Editing a helical minibinder against a phage DUF7253 protein

The target is a DUF7253 domain-containing protein from an unclassified member of the Caudoviricetes, the tailed phages. Its binding site combines largely hydrophobic strand residues with neighbouring loops and the start of the chain.

Target sequence: MGRFSGNIGFVETVEMSPGVFIPKVTERRCHGDIIARKVRLDSNGDSTNKDLTLSNDISIVADKFSKEHLGYMRYVVLHGLKWEIVSAVVEYPRIRLTLGGLYNG

Starting binder, 74 residues: NDKEEILAFELFLANQGMNYAKSHGFDPKDIRELQRLLRAAQKADDPREVERLLDRFFKKLRKAIARQEAKKKQ

All structures and outcomes here come from computed models of the complex, not from measurements.

At the start, the binder's first helix lays Phe9, Phe12 and Leu13 across the target's strands, while its third helix meets the target loop from His79 to Leu81. This design is the initial running best.

Do the binder edits I6V, E10T and I65M together hurt binding? No, they are predicted to be essentially neutral. Val6 only grazes the target, Thr10 loses the hydrogen bond to target His79, and position 65 trades target Leu81 for Leu102. Binder Glu4 gains a salt bridge to target Lys38, which may offset the losses.

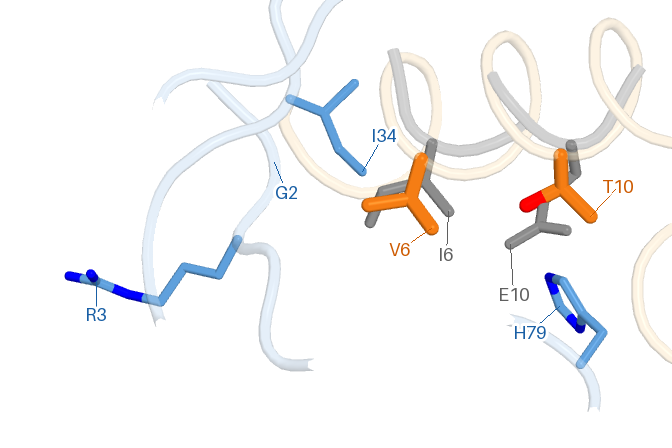
I6V and E10T near target Gly2, Arg3, Ile34 and His79, with old side chains gray, new ones orange and target residues blue. These views use one predicted model apiece and draw its polar contacts as dashes; the text counts only contacts that most of the models share.

Can E5K, Q16D, G17Q and R62E be regarded as beneficial? No, they are predicted to be severely detrimental, leaving no reliable binding arrangement. In the running best, Glu5 and Arg62 hydrogen-bond to the backbone of target Gly2 and His79 respectively, and Gln16 lies against target Gly100 and Gly101. The charge reversals may disrupt both bonds, and Gln17 adds bulk near target Trp83, but no edit can be blamed alone.

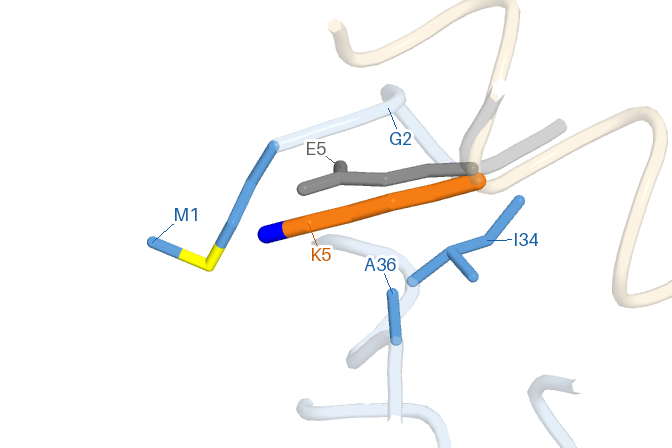
E5K laid onto the earlier design's pose, near target Met1, Gly2, Ile34 and Ala36.

Imagine a variant differing from the running best only by I65L: how would its affinity compare? It is predicted to be roughly unchanged. Ile65 rests on target Leu81, whereas leucine only brushes that residue and target Leu102, so close packing here seems dispensable.

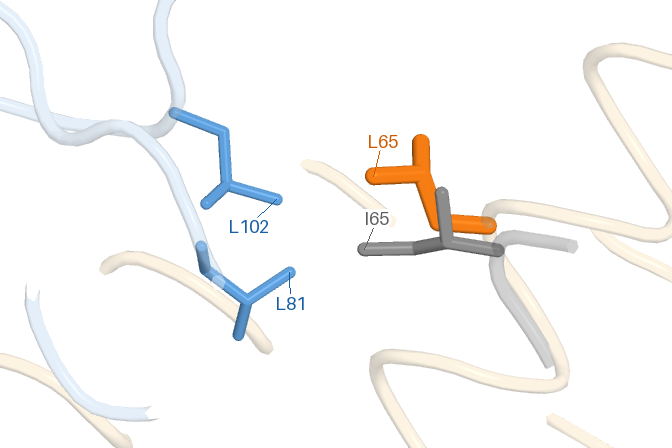
I65L beside target Leu81 and Leu102.

Before N15R goes on an order sheet, should we expect it to hurt binding? No, its modelled effect is negligible. Neither side chain keeps a contact with the target, so the added charge has no lasting partner there.

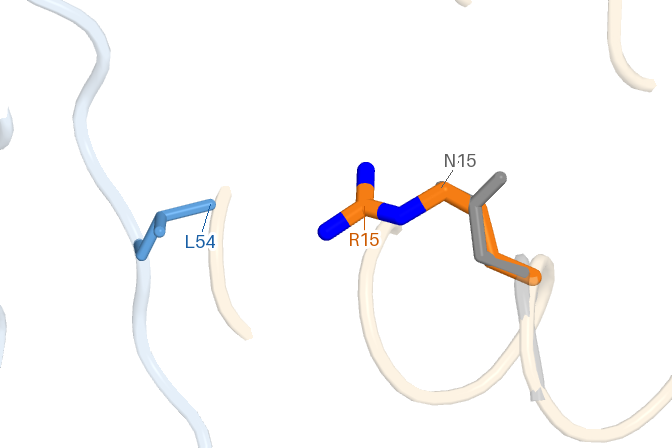
N15R with target Leu54.

Does L11V benefit engagement of the target? No, it is computed to be inconsequential. Valine is smaller and generally less suited to a helix than leucine, but neither touches the target consistently. The starting design remains the running best.

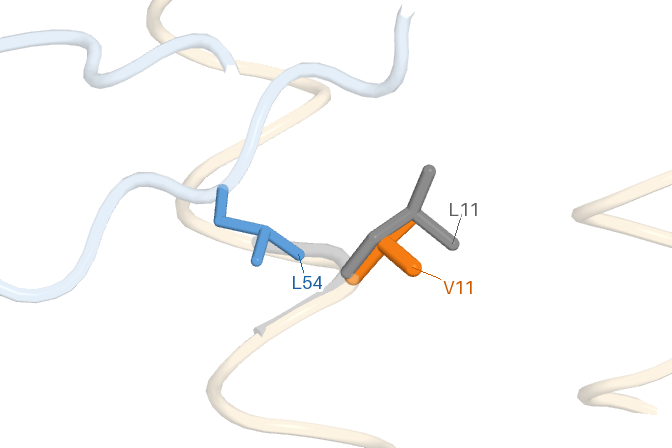
L11V with target Leu54.

How would affinity compare with E5K, A8I, E10V and L13A? It is predicted to be far lower, and the binder cannot be placed with confidence. The edits remove Glu5 and Glu10, both hydrogen-bonded to the target, and enlarge Ala8 beside target Thr53 and Ser55. Alanine also probably cannot cover target Leu78 and Trp83 as binder Leu13 does. Any of these changes could contribute.

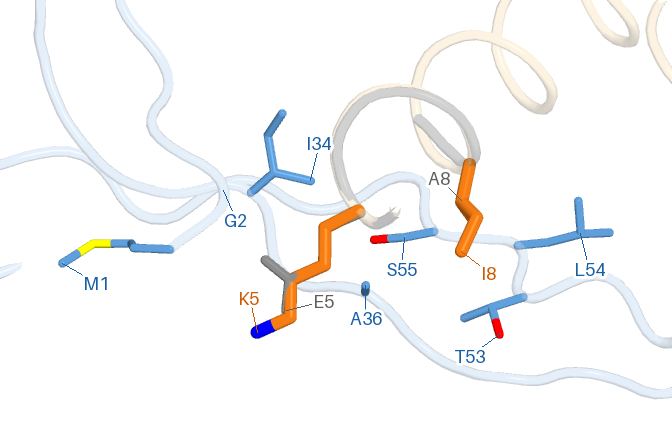
E5K and A8I near target Met1, Gly2, Ala36, Thr53 and Ser55.

Does binding suffer with F9M, Y20W and I65L? No, predicted binding is about the same. Of Phe9's five target partners, Met9 keeps Ile34 and Ile58. Trp20 still leans on target Leu102 but lacks tyrosine's hydrogen bond to target Asn104, and Leu65 skims target Leu81. Neither that bond nor a ring at position 9 appears essential.

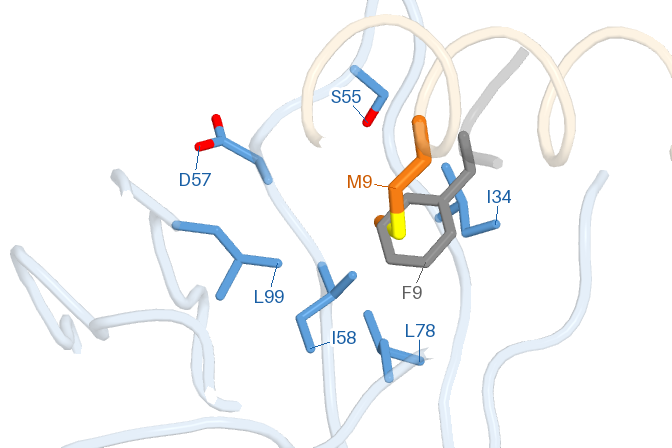
F9M among target Ile34, Ser55, Ile58, Leu78 and Leu99.

Can F9L, Y20I and F58S be counted as helpful? No, they are predicted to do great harm, and no trustworthy complex emerges. In the running best, Phe9 sits on the target's strands, Tyr20 on target Leu102, and Phe58 on target His79 and Trp83. Replacing all three rings, one with a small polar serine, plausibly removes too much packing.

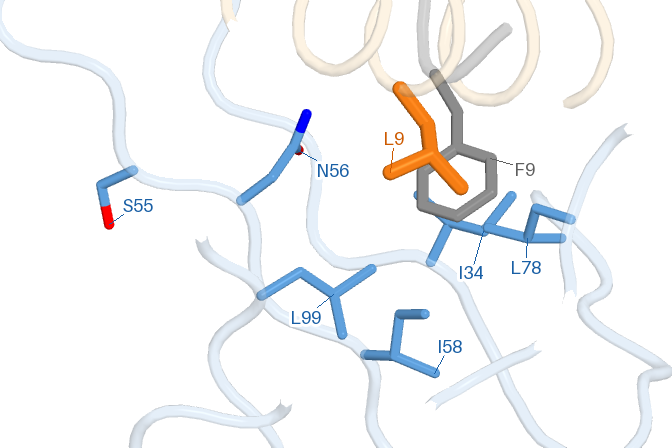
F9L near target Ile34, Ser55, Asn56, Ile58, Leu78 and Leu99.

Picture a variant with F9L, P47L and L53I: where would its affinity stand? It is predicted to be higher, and this becomes the running best. Leu9 retains only target Ile34 among phenylalanine's partners, and binder Ile6 now meets that residue too. Positions 47 and 53 have no lasting target contact before or after, so the contacts do not clearly explain the gain. Since F9L is tolerated here, the previous failure more likely involves Y20I or F58S.

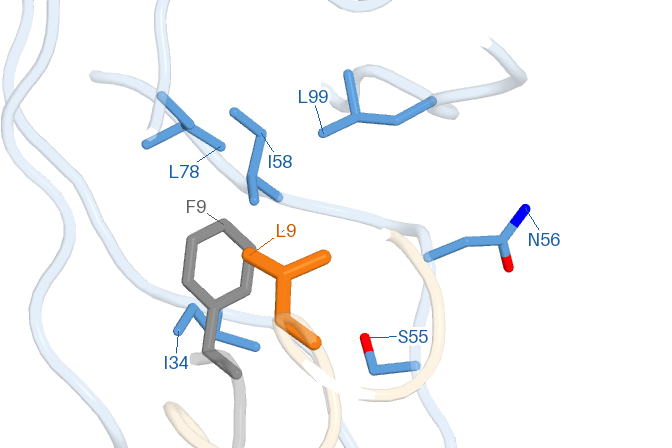
F9L with target Ile34, Ser55, Asn56, Ile58, Leu78 and Leu99.

Would E4W, E5R, F12L and L13A hurt binding? Yes, predicted binding suffers greatly, and the binder's placement becomes uncertain. Tryptophan cannot make Glu4's salt bridge to target Lys38, and arginine is a poor substitute for Glu5 in accepting backbone hydrogen bonds. The other edits shrink Phe12 and Leu13, which cover target Leu99, Leu78 and Trp83. A positive residue at position 5 and L13A both recur in failures, though neither is tested alone.

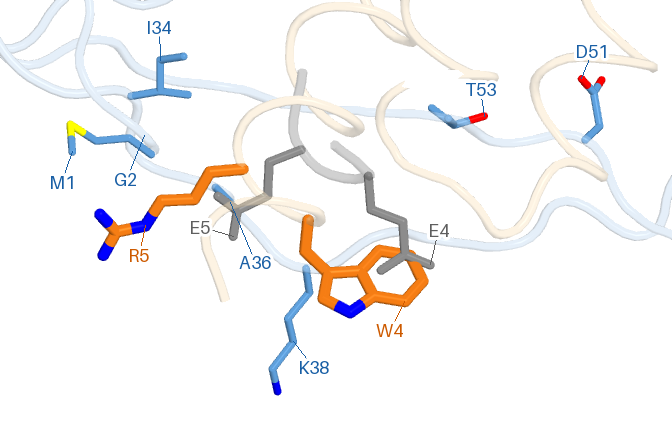
E5R and E4W near target Met1, Gly2, Ala36, Lys38 and Thr53.

Are D2S, I6T, I65L and K72I good for engagement of the target? Yes, they are predicted to be beneficial, and all four carry forward. Ser2 stays against target Met1 without aspartate's hydrogen bond, and Thr6, branched like isoleucine, keeps contact with target Ile34. Leu65 loosens the contact with target Leu81, while position 72 remains off the interface. These contacts offer no evident reason for the improvement.

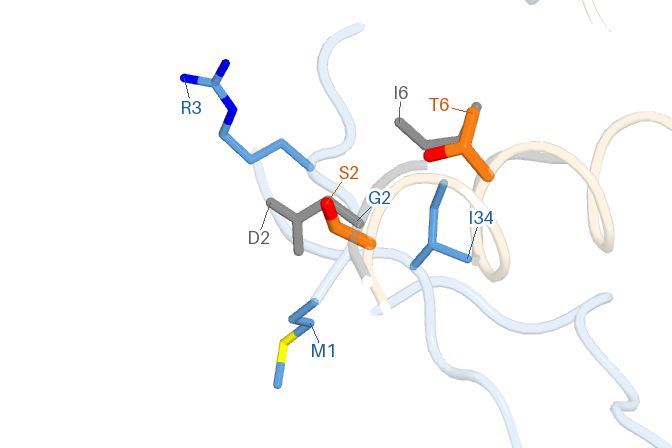
D2S and I6T beside target Met1, Gly2, Arg3 and Ile34.

If V50K is the only change, how does affinity compare? Modelled affinity is higher, and the edit joins the running best. Neither residue holds a target contact, yet binder Ala8, Leu9 and Leu13 gain packing against target Leu54, Asn56 and Leu99 respectively. The effect is presumably indirect: lysine suits a helix better than valine and may alter how the helices settle.

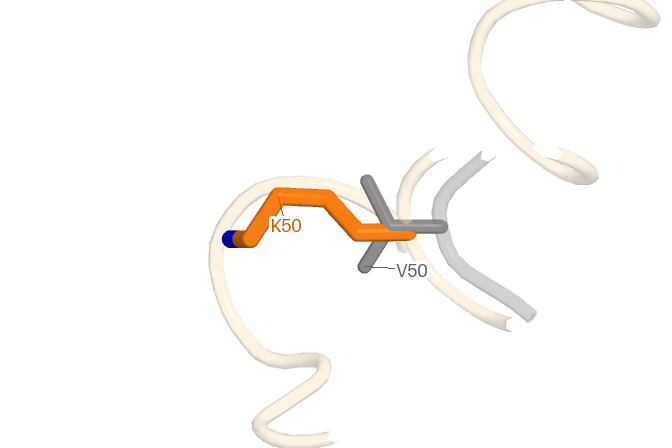
V50K, with no target residue close enough to draw.

Should we expect E10A, F12V, Q16L and Y20E to hurt binding? Yes, binding is predicted to weaken. Ala10 loses the hydrogen bond to target His79, and Val12 touches target Ser55 and Asn56 but no longer reaches Leu99 or Gly100. Leu16 gives up target Gly101, while Glu20 brings a charge against that glycine and the hydrophobic target Leu102. Poorer hydrophobic coverage is a plausible cause, though the edits cannot be separated.

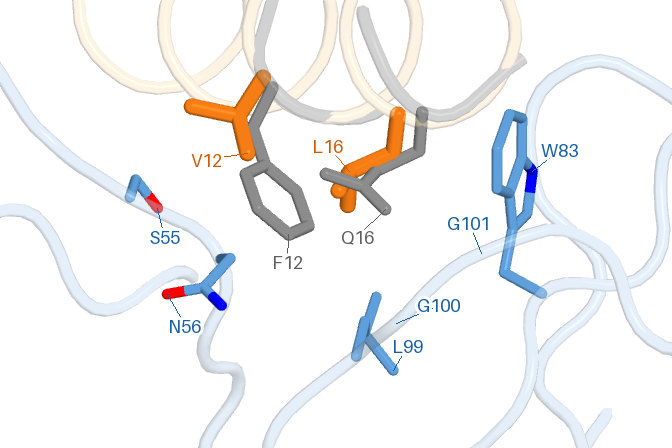
F12V and Q16L near target Ser55, Asn56, Trp83, Leu99, Gly100 and Gly101.

Can E10Y be regarded as beneficial? No, it makes little predicted difference and is not kept. Tyrosine lies against target His79 without glutamate's hydrogen bond, suggesting, as the E10T variant does, that this bond is optional.

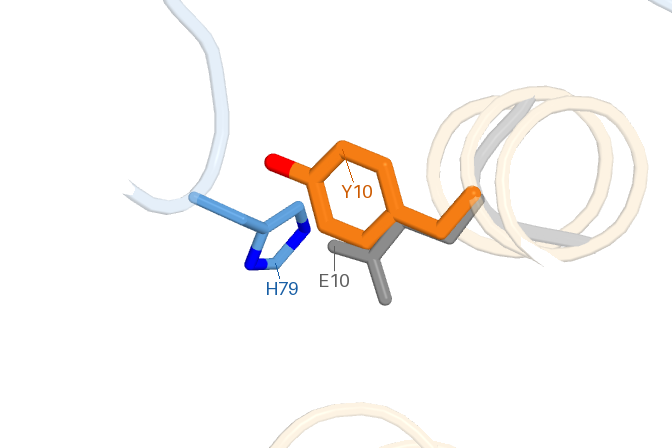
E10Y beside target His79.

Imagine changing only D55L: what happens to affinity? It is expected to stay comparable, so Asp55 remains. Both side chains merely graze target His79, which probably leaves leucine little surface to bury.

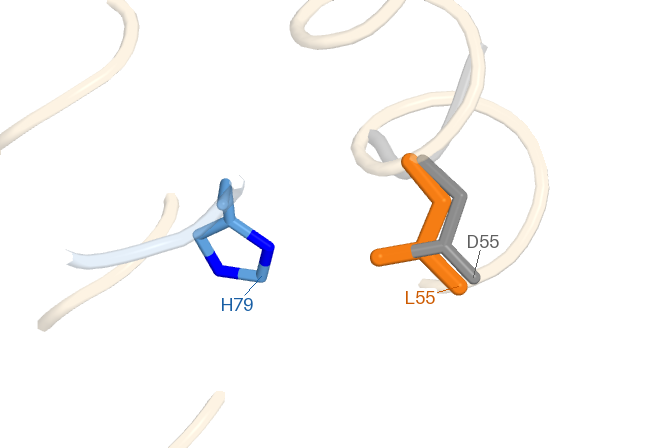
D55L beside target His79.

Does K3M cost any binding? No, it is computed to be essentially neutral, and the running best stands. Neither lysine nor methionine engages the target steadily. Binder Glu4 loses its packing against target Thr53, with no evident penalty.

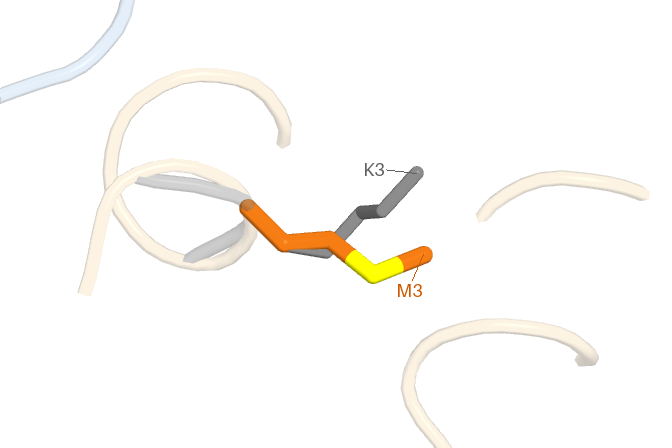
K3M, with no target residue near enough to show.

The overall best design carries D2S, I6T, F9L, P47L, V50K, L53I, I65L and K72I. It is predicted to bind far better than the start, with a confidently modelled interface.

Its sequence: NSKEETLALELFLANQGMNYAKSHGFDPKDIRELQRLLRAAQKADDLREKERILDRFFKKLRKALARQEAKIKQ

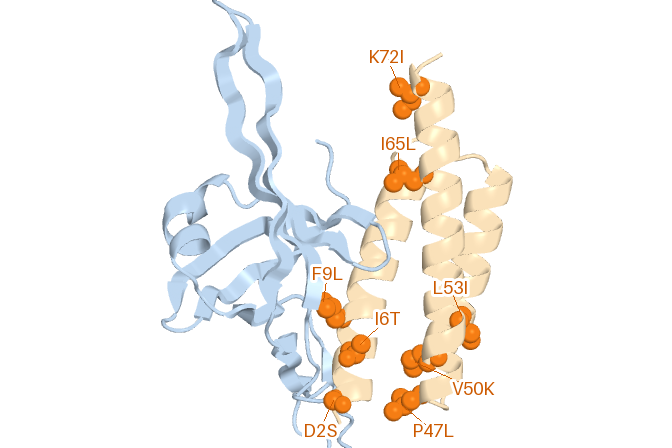
The whole final complex, with the target pale blue, the binder pale orange and side chains that differ from the start as orange spheres.

The predictions favor a binder with a hydrophobic stripe along its first helix: Leu9 on target Ile34, a large Phe12 reaching target Leu99, and Leu13 over target Leu78, Trp83 and Leu99. Position 9 also accommodates phenylalanine or methionine. Beside the stripe, small Ala8 fits against target Thr53 and Leu54, Gln16 lies along target Gly100 and Gly101, and an aromatic residue at position 20 covers target Leu102. The third helix adds Phe58 against target His79 and Trp83, and Leu61 against target Leu81.

Around this core, the models favor hydrogen bonds from Glu4 to target Thr53, from Glu5 to the backbone of target Gly2, and from Arg62 to the backbone of target His79. Binder positions 3, 10, 11, 15, 55 and 65 tolerate the single edits tried, and Lys50 helps from outside the interface. The predictions argue against reversing the charge at binder position 5 or 62, shrinking 12, 13 or 58, or losing the ring at 20, although each warning rests on variants with several edits.